# Designing a minibinder for a Cys-tRNA deacylase

How does a small protein hold on to a surface that is both greasy and charged? This site on Cys-tRNA(Pro)/Cys-tRNA(Cys) deacylase sets exposed leucines and backbone groups among arginines and lysines. Covering the leucines releases water, but any polar group buried along the way needs a new partner. All structures and outcomes here are computed, not measured, and real binding may differ.

The target: MTPAINLLKQQKVDFEVLKFRHDPSLSNYAQEAATKLNLDEQQVFKTLVIDVDGALYIGITPASQQVDLKSFAKSICGKKAQMADKNRAQTATGYLLGGISPFGHKKNIPVVLHETAKKYPNIYVSGGRRGLEISICPNILIKITKATLATF

The starting binder: LSLLEMDDEFIKMQIQMYKEEIAEYVQNENFPQMSFRQQRKLFRKWLRQYNKQEGEENGEGGEEKGEEKEEDEEDEYEEEEEEEE

Predicted starting complex, target first:
């Protein structure tokens, strides 16, 4: 039971927990999840912690794509984006890298959801550790996280 | 120093979620029964190697985030570097 799952249960929203055995020798976790759970890779999203002008933001983007950091910075009216420091990301979210869920963060971090999420009745995001995925409607995710939508 | 602030609640939560992986890494199946002080020390050691692996995967923001030097800098959080002030 992770903070993300606890939060979603407490909110009494519709979601599904999917589990698979993670192979730590594989370098692309999100692709492993899509393959092992037999998911459309376009519906598998990764949760990134991005430093824009010294402040932390959450970017939720298709696992099949690389994040465009310039577009991300622009989407929140910032100038310079880079991937956040590992310790900062983990301390702020309450998760370890590779298992960051968009739900149940220790600190309140602004969330930006890639607009392609709205194309699907559900998307898959991390449940808080490797081998644990959550299926959830994008509109529910937006409501819970207060996410804004953007292309990045 | 504030970036290294992993309070005991955070550490306890991670230990609960990853105790089997940590036990395997330290080759001690009694890890869950250790005192929290001992668990915290071993968790930080395990976390350092965990972050090294994940850092390589999360380098997608710039080609490969090829600043391997930054991975070498993970030493700065291992002892909290109390003198960082």
């Amino acid at each position: 039971m992770t903070p993300a799952i606890n939060l979603l249960k407490q909110q009494k929203v519709d979601f599904e927990v999917l589990k698979f055995r993670h192979d730590p020798s594989l370098s692309n976790y999100a692709q492993e999840a899509a393959t092992k759970l037999n998911l459309d890779e376009q519906q598998v999203f990764k949760t990134l912690v991005i430093d824009v002008d010294g402040a932390l933001y959450i970017g939720i983007t298709p696992a099949s794509q690389q994040v465009d950091l310039k577009s991300f910075a622009k989407s929140i009216c910032g100038k310079k984006a880079q991937m956040a420091d590992k310790n900062r990301a983990q301390t702020a979210t309450g998760y370890l890298l590779g298992g960051i869920s968009p739900f149940g963060h220790k600190k309140n971090i602004p969330v930006v959801l890639h607009e392609t999420a709205k194309k699907y009745p559900n998307i898959y995001v991390s449940g808080g550790r490797r081998g644990l995925e959550i299926s959830i409607c994008p509109n529910i995710l937006i409501k819970i996280t207060k996410a804004t939508l953007a292309t990045f | 120093l504030s970036l290294l602030e992993m309070d005991d609640e955070f550490i306890k939560m991670q230990i609960q979620m990853y105790k089997e992986e940590i036990a395997e890494y330290v080759q001690n199946e009694n890890f869950p029964q250790m005192s929290f002080r001992q668990q915290r020390k071993l968790f930080r050691k395990w976390l350092r190697q965990y972050n090294k692996q994940e850092g390589e995967e999360n380098g997608e923001g710039g080609e490969e985030k090829g600043e391997e030097k930054e991975e070498d800098e993970e030493d700065e959080y291992e002892e909290e570097e109390e003198e960082e002030e």

Two binder helices meet around the target's Leu96. The first touches it through Phe10, Gln14 and Tyr18, the second through Trp46, Leu47 and Tyr50. Each variant is compared with the reference, the best design so far.

## 1. Positions 21 and 61

What happens to predicted affinity when we change glutamate 21 to tryptophan and glycine 61 to threonine? It falls, and the starting design remains the reference.

Glu21, on the first helix, pairs with the target's Arg129, while loop residue Gly61 has no lasting contact. Tryptophan brings bulk and no charge, which may suit this spot poorly, but the variant has no reliable pose to confirm that.

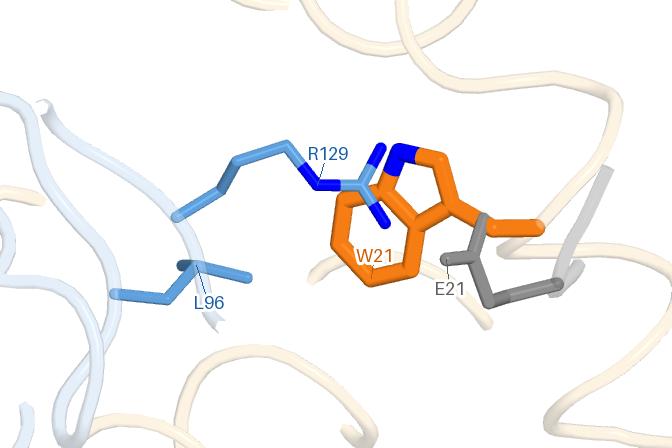
Glutamate 21 to tryptophan, overlaid on the earlier pose, with the old side chain gray, the new one orange and target residues Leu96 and Arg129 blue. In every panel, a dashed line is a polar contact in that particular model; the description keeps to bonds found in a majority of the models.

## 2. Positions 47 and 77

Leucine 47 to glutamate with tyrosine 77 to lysine would impair recognition of the target: true? Not true; predicted recognition stays steady, and the reference stands.

Leu47 rests on the target's Leu96, whereas Glu47 only grazes it and Gln90. Loop position 77 makes no steady contact either way. The binder shifts, losing Glu21's salt bridge but bringing Phe10 against the target's Tyr95, perhaps an even trade.

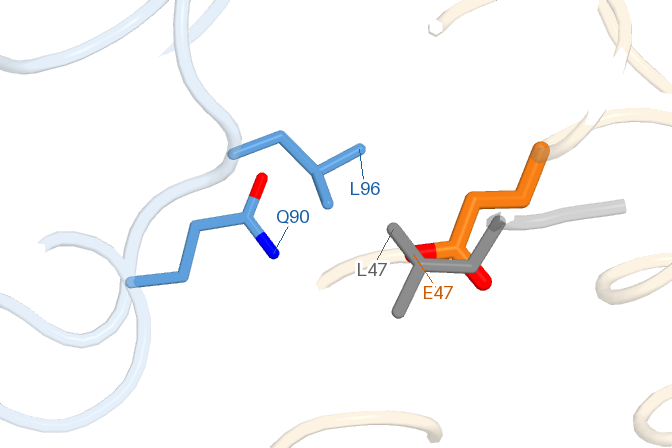
Leucine 47 to glutamate, beside the target's Gln90 and Leu96.

## 3. Positions 54 and 55

What affinity change is expected from glutamate 54 to glutamine and glycine 55 to leucine? None to speak of, so neither is carried forward.

On the second helix, Glu54 lies against the target's Leu97 and forms a salt bridge with Arg130. Gln54 keeps only a hydrogen bond to that arginine, suggesting the charge is dispensable. Gly55 brushes the target's Lys86, and Leu55 finds no partner.

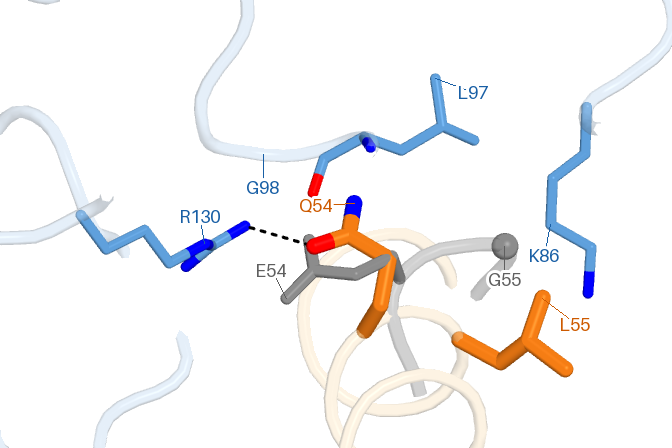
Glutamate 54 to glutamine and glycine 55 to leucine, near the target's Lys86, Leu97 and Arg130.

## 4. Positions 18 and 54

Tyrosine 18 to histidine with glutamate 54 to valine: keep or toss? Keep; predicted binding improves greatly, and this becomes the reference.

The smaller His18 retains tyrosine's contacts with the target's Leu96 and Arg129. Val54 gives up the salt bridge and nestles against the target's Leu97 and Gly98, where a compact nonpolar group is plausibly easier to bury. As the binder resettles, Glu24 pairs with the target's Arg21 and Tyr50 reaches Arg130, while the salt bridges of Asp7 to the target's Lys106 and Glu21 to Arg129 break. Either replacement, or both, could be responsible.

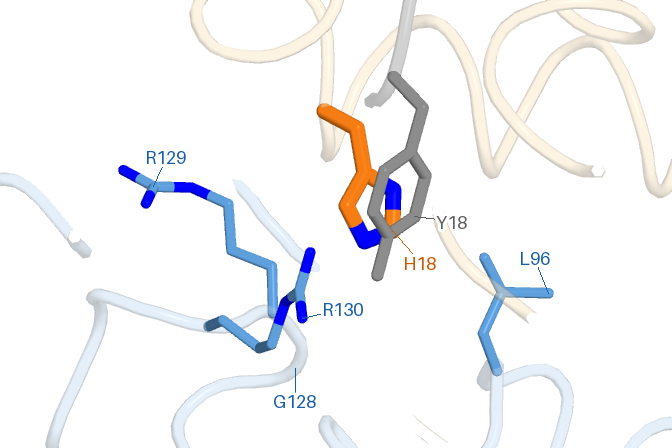
Tyrosine 18 to histidine, beside the target's Leu96 and Arg129.

## 5. Positions 47 and 50

What happens to predicted affinity with leucine 47 to tyrosine and tyrosine 50 to aspartate? It falls steeply, and we discard both.

Tyr50 lies against the target's Leu96, Leu97 and Arg130 and hydrogen-bonds to the Leu97 backbone. Asp50 offers only a salt bridge to Arg130, and Glu57 loses its own. Tyr47 keeps the Leu96 contact and adds a hydrogen bond to the target's Gln90, so the missing ring at 50 is the likelier cause.

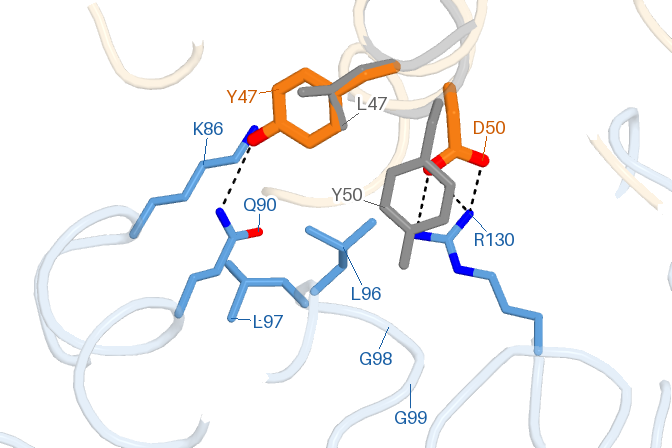
Tyrosine 50 to aspartate and leucine 47 to tyrosine, with the target's Gln90, Leu96, Leu97 and Arg130.

## 6. Positions 10 and 17

Would phenylalanine 10 to tyrosine with methionine 17 to tyrosine impair recognition? Yes, predicted recognition suffers badly, and the reference stands.

Phe10 covers the target's Gln90, Gly94 and Leu96; Tyr10 keeps Gly94 but trades the others for Lys106. Met17 touches the target's Thr2, Pro3 and Tyr95, whereas Tyr17 loses Tyr95 and picks up Met1. Both larger, more polar side chains seem to fit the central loop less well.

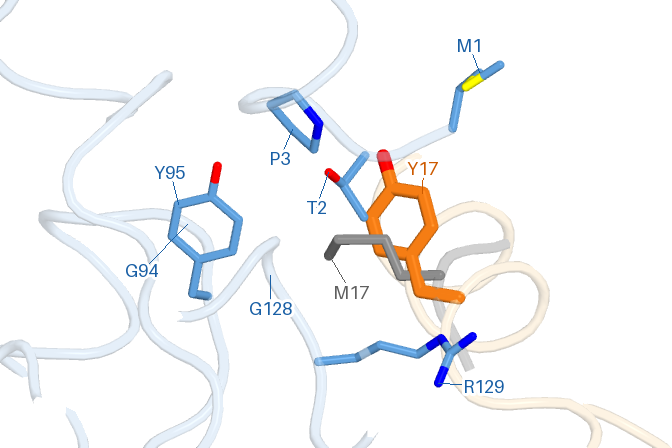
Methionine 17 to tyrosine, near the target's Met1, Thr2, Pro3 and Tyr95.

## 7. Positions 5 and 53

What affinity change is expected from glutamate 5 to asparagine and glutamine 53 to aspartate? An increase, giving us a new reference.

Loop position 5 skims the target's Asn87 before and after. Gln53 touches the target's Pro24 and hydrogen-bonds to Arg130, while the shorter Asp53 hardly reaches either. A negative charge near arginine may help, but the contacts do not explain this gain.

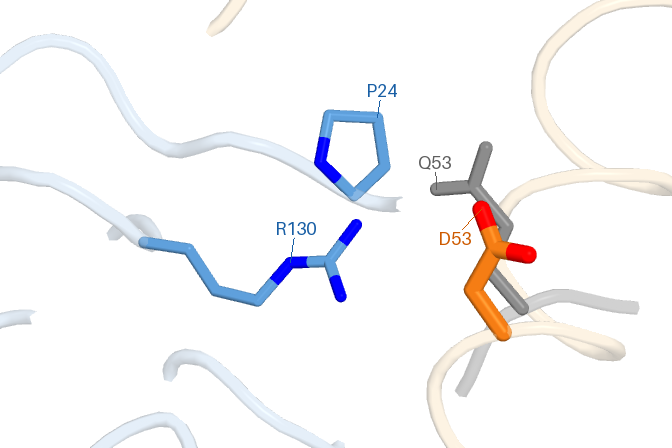
Glutamine 53 to aspartate, near the target's Pro24 and Arg130.

## 8. Positions 46 and 50

Tryptophan 46 to isoleucine with tyrosine 50 to methionine: keep or toss? Toss; predicted binding is far worse.

Both original rings press on the target's Leu96. Their replacements remain hydrophobic but offer neither a broad flat face nor the hydroxyl of Tyr50. Greasiness alone seems insufficient, though no dependable pose emerges to show which loss matters.

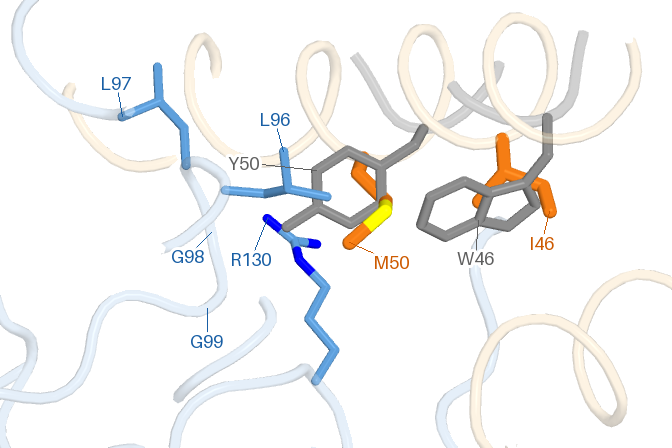
Tyrosine 50 to methionine and tryptophan 46 to isoleucine, with the target's Leu96, Leu97 and Arg130.

## 9. Positions 18 and 47

What happens to predicted affinity with histidine 18 to asparagine and leucine 47 to valine? It falls, so the reference stays.

Asn18 still meets the target's Arg129 but loses histidine's contact with Leu96. Val47, like leucine, touches Leu96. Two smaller side chains probably leave that target leucine less well covered.

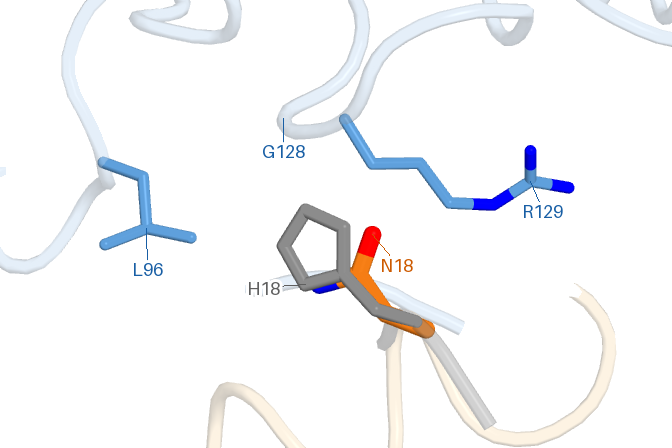
Histidine 18 to asparagine, beside the target's Leu96 and Arg129.

## 10. Positions 17 and 50

Methionine 17 to tyrosine with tyrosine 50 to valine would impair recognition: true? True; the predicted loss is large, and both are dropped.

A rigid ring replaces the flexible methionine beside the target's Thr2 and Tyr95, and valine cannot supply Tyr50's hydrogen bond to the target's Leu97. The pose is too uncertain to read, and both positions have figured in earlier losses, so we cannot divide the blame.

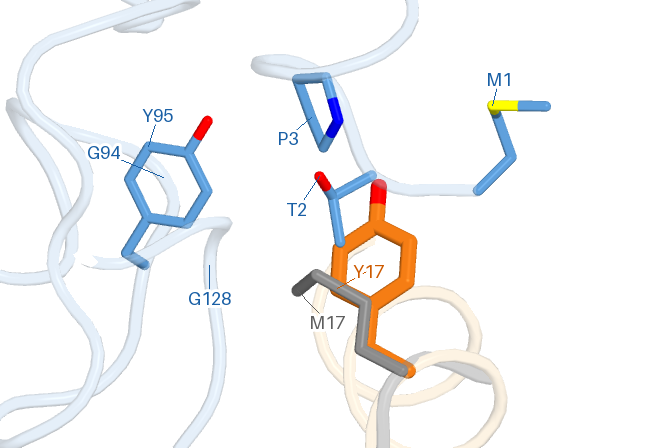
Methionine 17 to tyrosine, with the target's Thr2, Pro3 and Tyr95.

## 11. Positions 14 and 18

What affinity change is expected from glutamine 14 to asparagine and histidine 18 to tryptophan? A large decrease, leaving the reference in place.

Asn14 preserves the hydrogen bond to the target's Gly94 backbone, both positions still touch Leu96, and Trp18 retains Arg129. Yet the binder moves: Glu21, Tyr50 and Val54 lose, respectively, a salt bridge to the target's Arg130 and packing on Leu97 and Gly98. A shorter amide and a bulkier ring may keep their own partners at the expense of the overall fit.

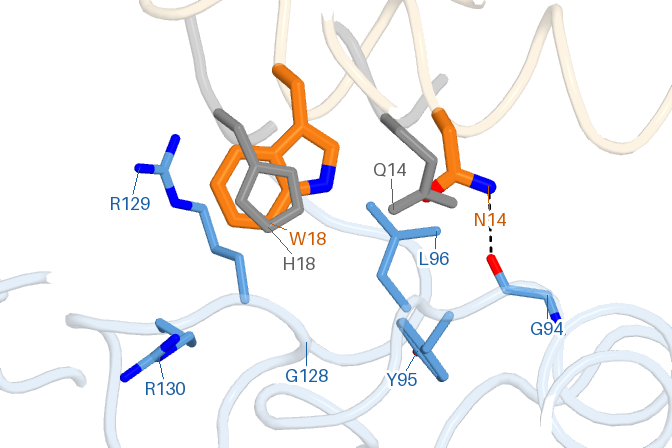
Histidine 18 to tryptophan and glutamine 14 to asparagine, near the target's Gly94, Leu96 and Arg129.

## 12. Positions 57 and 73

Glutamate 57 to glutamine with glutamate 73 to histidine: keep or toss? Either; predicted binding hardly moves, so we stay with the reference.

Position 57, on the second helix, exchanges its salt bridge with the target's Arg130 for a hydrogen bond to His22 and contact with Ser27. The new partners apparently compensate. Loop position 73 has no steady partner in either form.

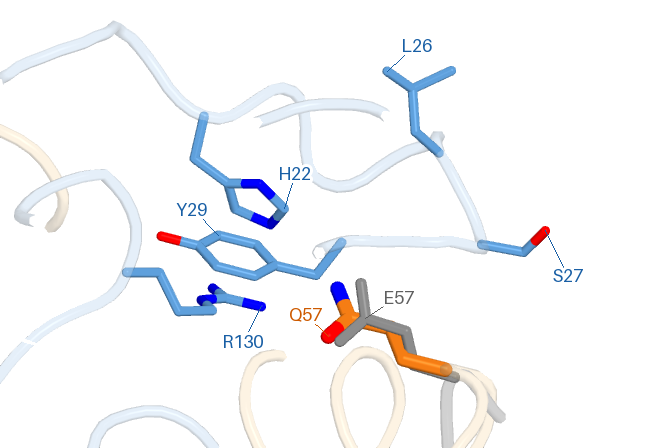
Glutamate 57 to glutamine, among the target's His22, Ser27 and Arg130.

## 13. Positions 24 and 53

What happens to predicted affinity with glutamate 24 to glutamine and aspartate 53 to glycine? It falls, and neither is kept.

Glu24's salt bridge to the target's Arg21 becomes a hydrogen bond, and Gly53 loses aspartate's faint contacts. Val54 leaves the target's Gly98, although Asn58 reaches Leu97. Less negative charge could be the cause, as could glycine loosening the second helix.

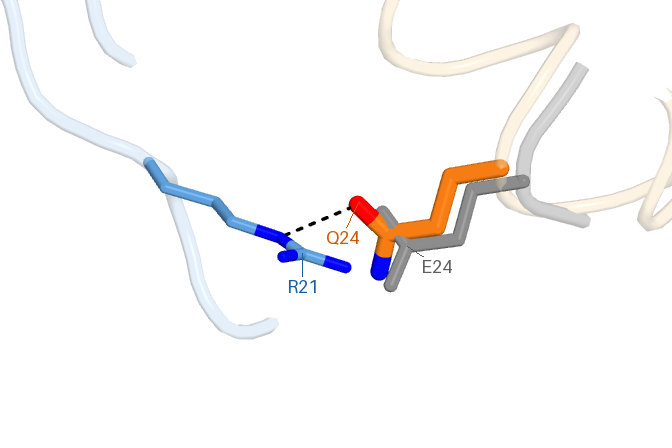
Glutamate 24 to glutamine, facing the target's Arg21.

## 14. Positions 50 and 53

Would tyrosine 50 to phenylalanine with aspartate 53 to alanine impair recognition? Yes, severely in the prediction, so the reference holds.

Without a hydroxyl, Phe50 cannot make tyrosine's bond to the target's Leu97 backbone. It leaves both leucines and lies against the target's Pro24 and Arg130. Ala53, like aspartate, makes only glancing contacts. The hydroxyl may be what positions the ring, though a charge has also gone.

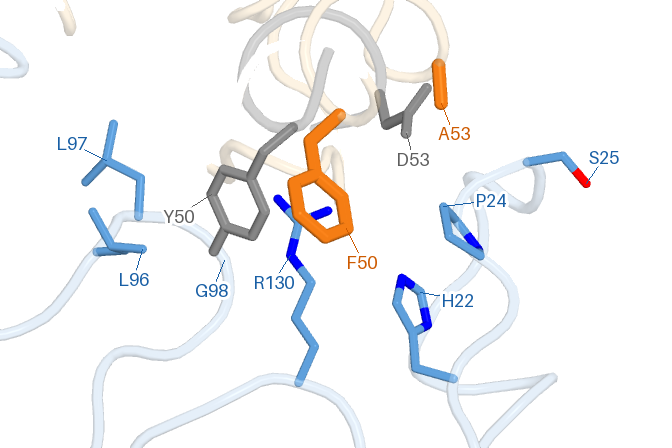
Tyrosine 50 to phenylalanine and aspartate 53 to alanine, with the target's Pro24, Leu96, Leu97 and Arg130.

## 15. Positions 21 and 50

What affinity change is expected from glutamate 21 to glutamine and tyrosine 50 to phenylalanine? A large decrease, and both are set aside.

Gln21 loses the salt bridge to the target's Arg130. Phe50 stays on the target's Leu96 and Leu97 this time, but lacks the backbone hydrogen bond and the Arg130 contact. Both phenylalanine variants fare poorly, which points to the hydroxyl without isolating it.

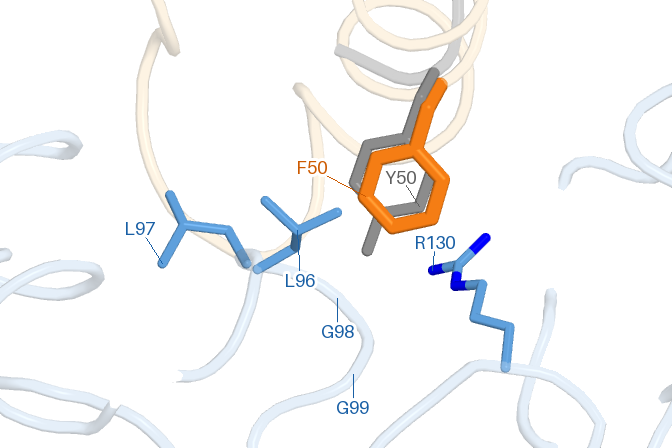
Tyrosine 50 to phenylalanine, beside the target's Leu96, Leu97 and Arg130.

## 16. Positions 9 and 57

Glutamate 9 to lysine with glutamate 57 to lysine: keep or toss? Either; predicted binding is about the same, and the reference is unchanged.

Position 9, on the first helix, has no steady contact with either charge. Lys57 abandons the target's Arg130, hydrogen-bonds to the Leu26 backbone and touches Ser27. Like glutamine before it, this flexible side chain seems able to find other partners.

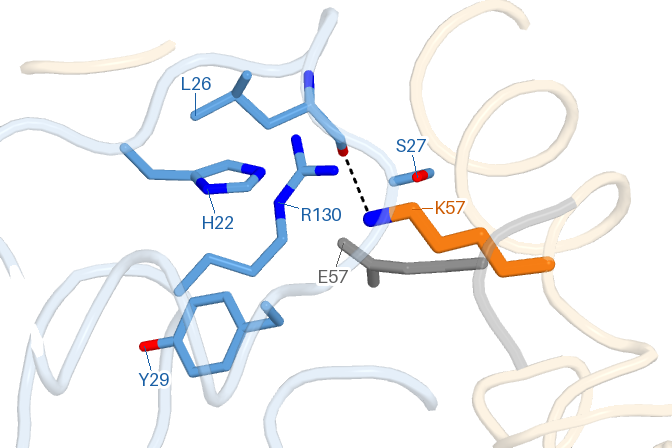
Glutamate 57 to lysine, near the target's Leu26, Ser27 and Arg130.

## 17. Positions 13 and 62

What happens to predicted affinity with methionine 13 to glutamate and glycine 62 to glutamate? It rises, and both are carried forward.

Met13 lies on the target's Pro3; Glu13 instead pairs with Lys106, while Met17 picks up Pro3. In the loop, Glu62 reaches the target's Met83, where glycine had no steady contact. Together these gains seem to outweigh the loss of Glu21's salt bridge to the target's Arg130.

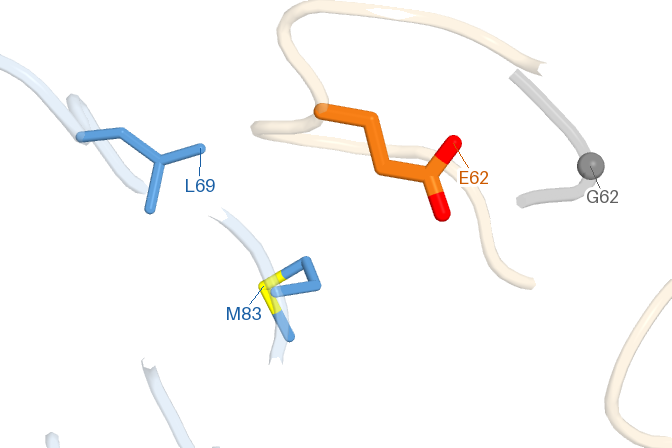
Glycine 62 to glutamate, with the old binder overlaid on the new pose, near the target's Leu69 and Met83.

## What this target wants

The best design overall comes from variant 17: LSLLNMDDEFIKEQIQMHKEEIAEYVQNENFPQMSFRQQRKLFRKWLRQYNKDVGEENGEGEEEKGEEKEEDEEDEYEEEEEEEE

It carries Asn5, Glu13, His18, Asp53, Val54 and Glu62. Its interface is confidently modelled, and it is predicted to bind far better than the starting design.

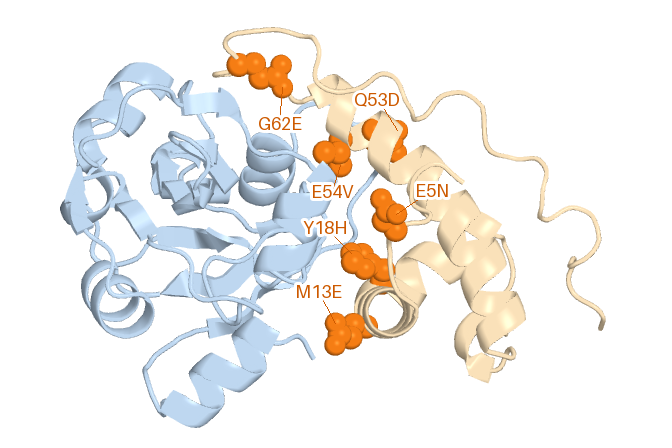
The final complex, with the target pale blue, the binder pale orange and side chains that differ from the start as orange spheres.

The predictions favor a close fit around the target's loop from Gly94 to Gly98. The strongest case is for the binder's Tyr50, which combines an aromatic face with a hydrogen bond to the target's backbone; every variant replacing it is predicted to bind far worse. Phe10, Gln14, Trp46 and Leu47 also surround the target's Leu96, with Gln14 supplying another backbone bond. The preferred binder has a modest ring at 18, a flexible methionine at 17 and a compact nonpolar side chain at 54.

At the rim, the predictions favor acidic binder residues, with Glu13 facing the target's Lys106 and Glu24 facing Arg21, while position 57 tolerates other polar side chains. Because the replacements come in pairs, each individual preference is an inference. On that evidence, avoid enlarging positions 10, 17 and 18, stripping the rings from 46 and 50, or trading the hydrogen bond of Tyr50 for a salt bridge.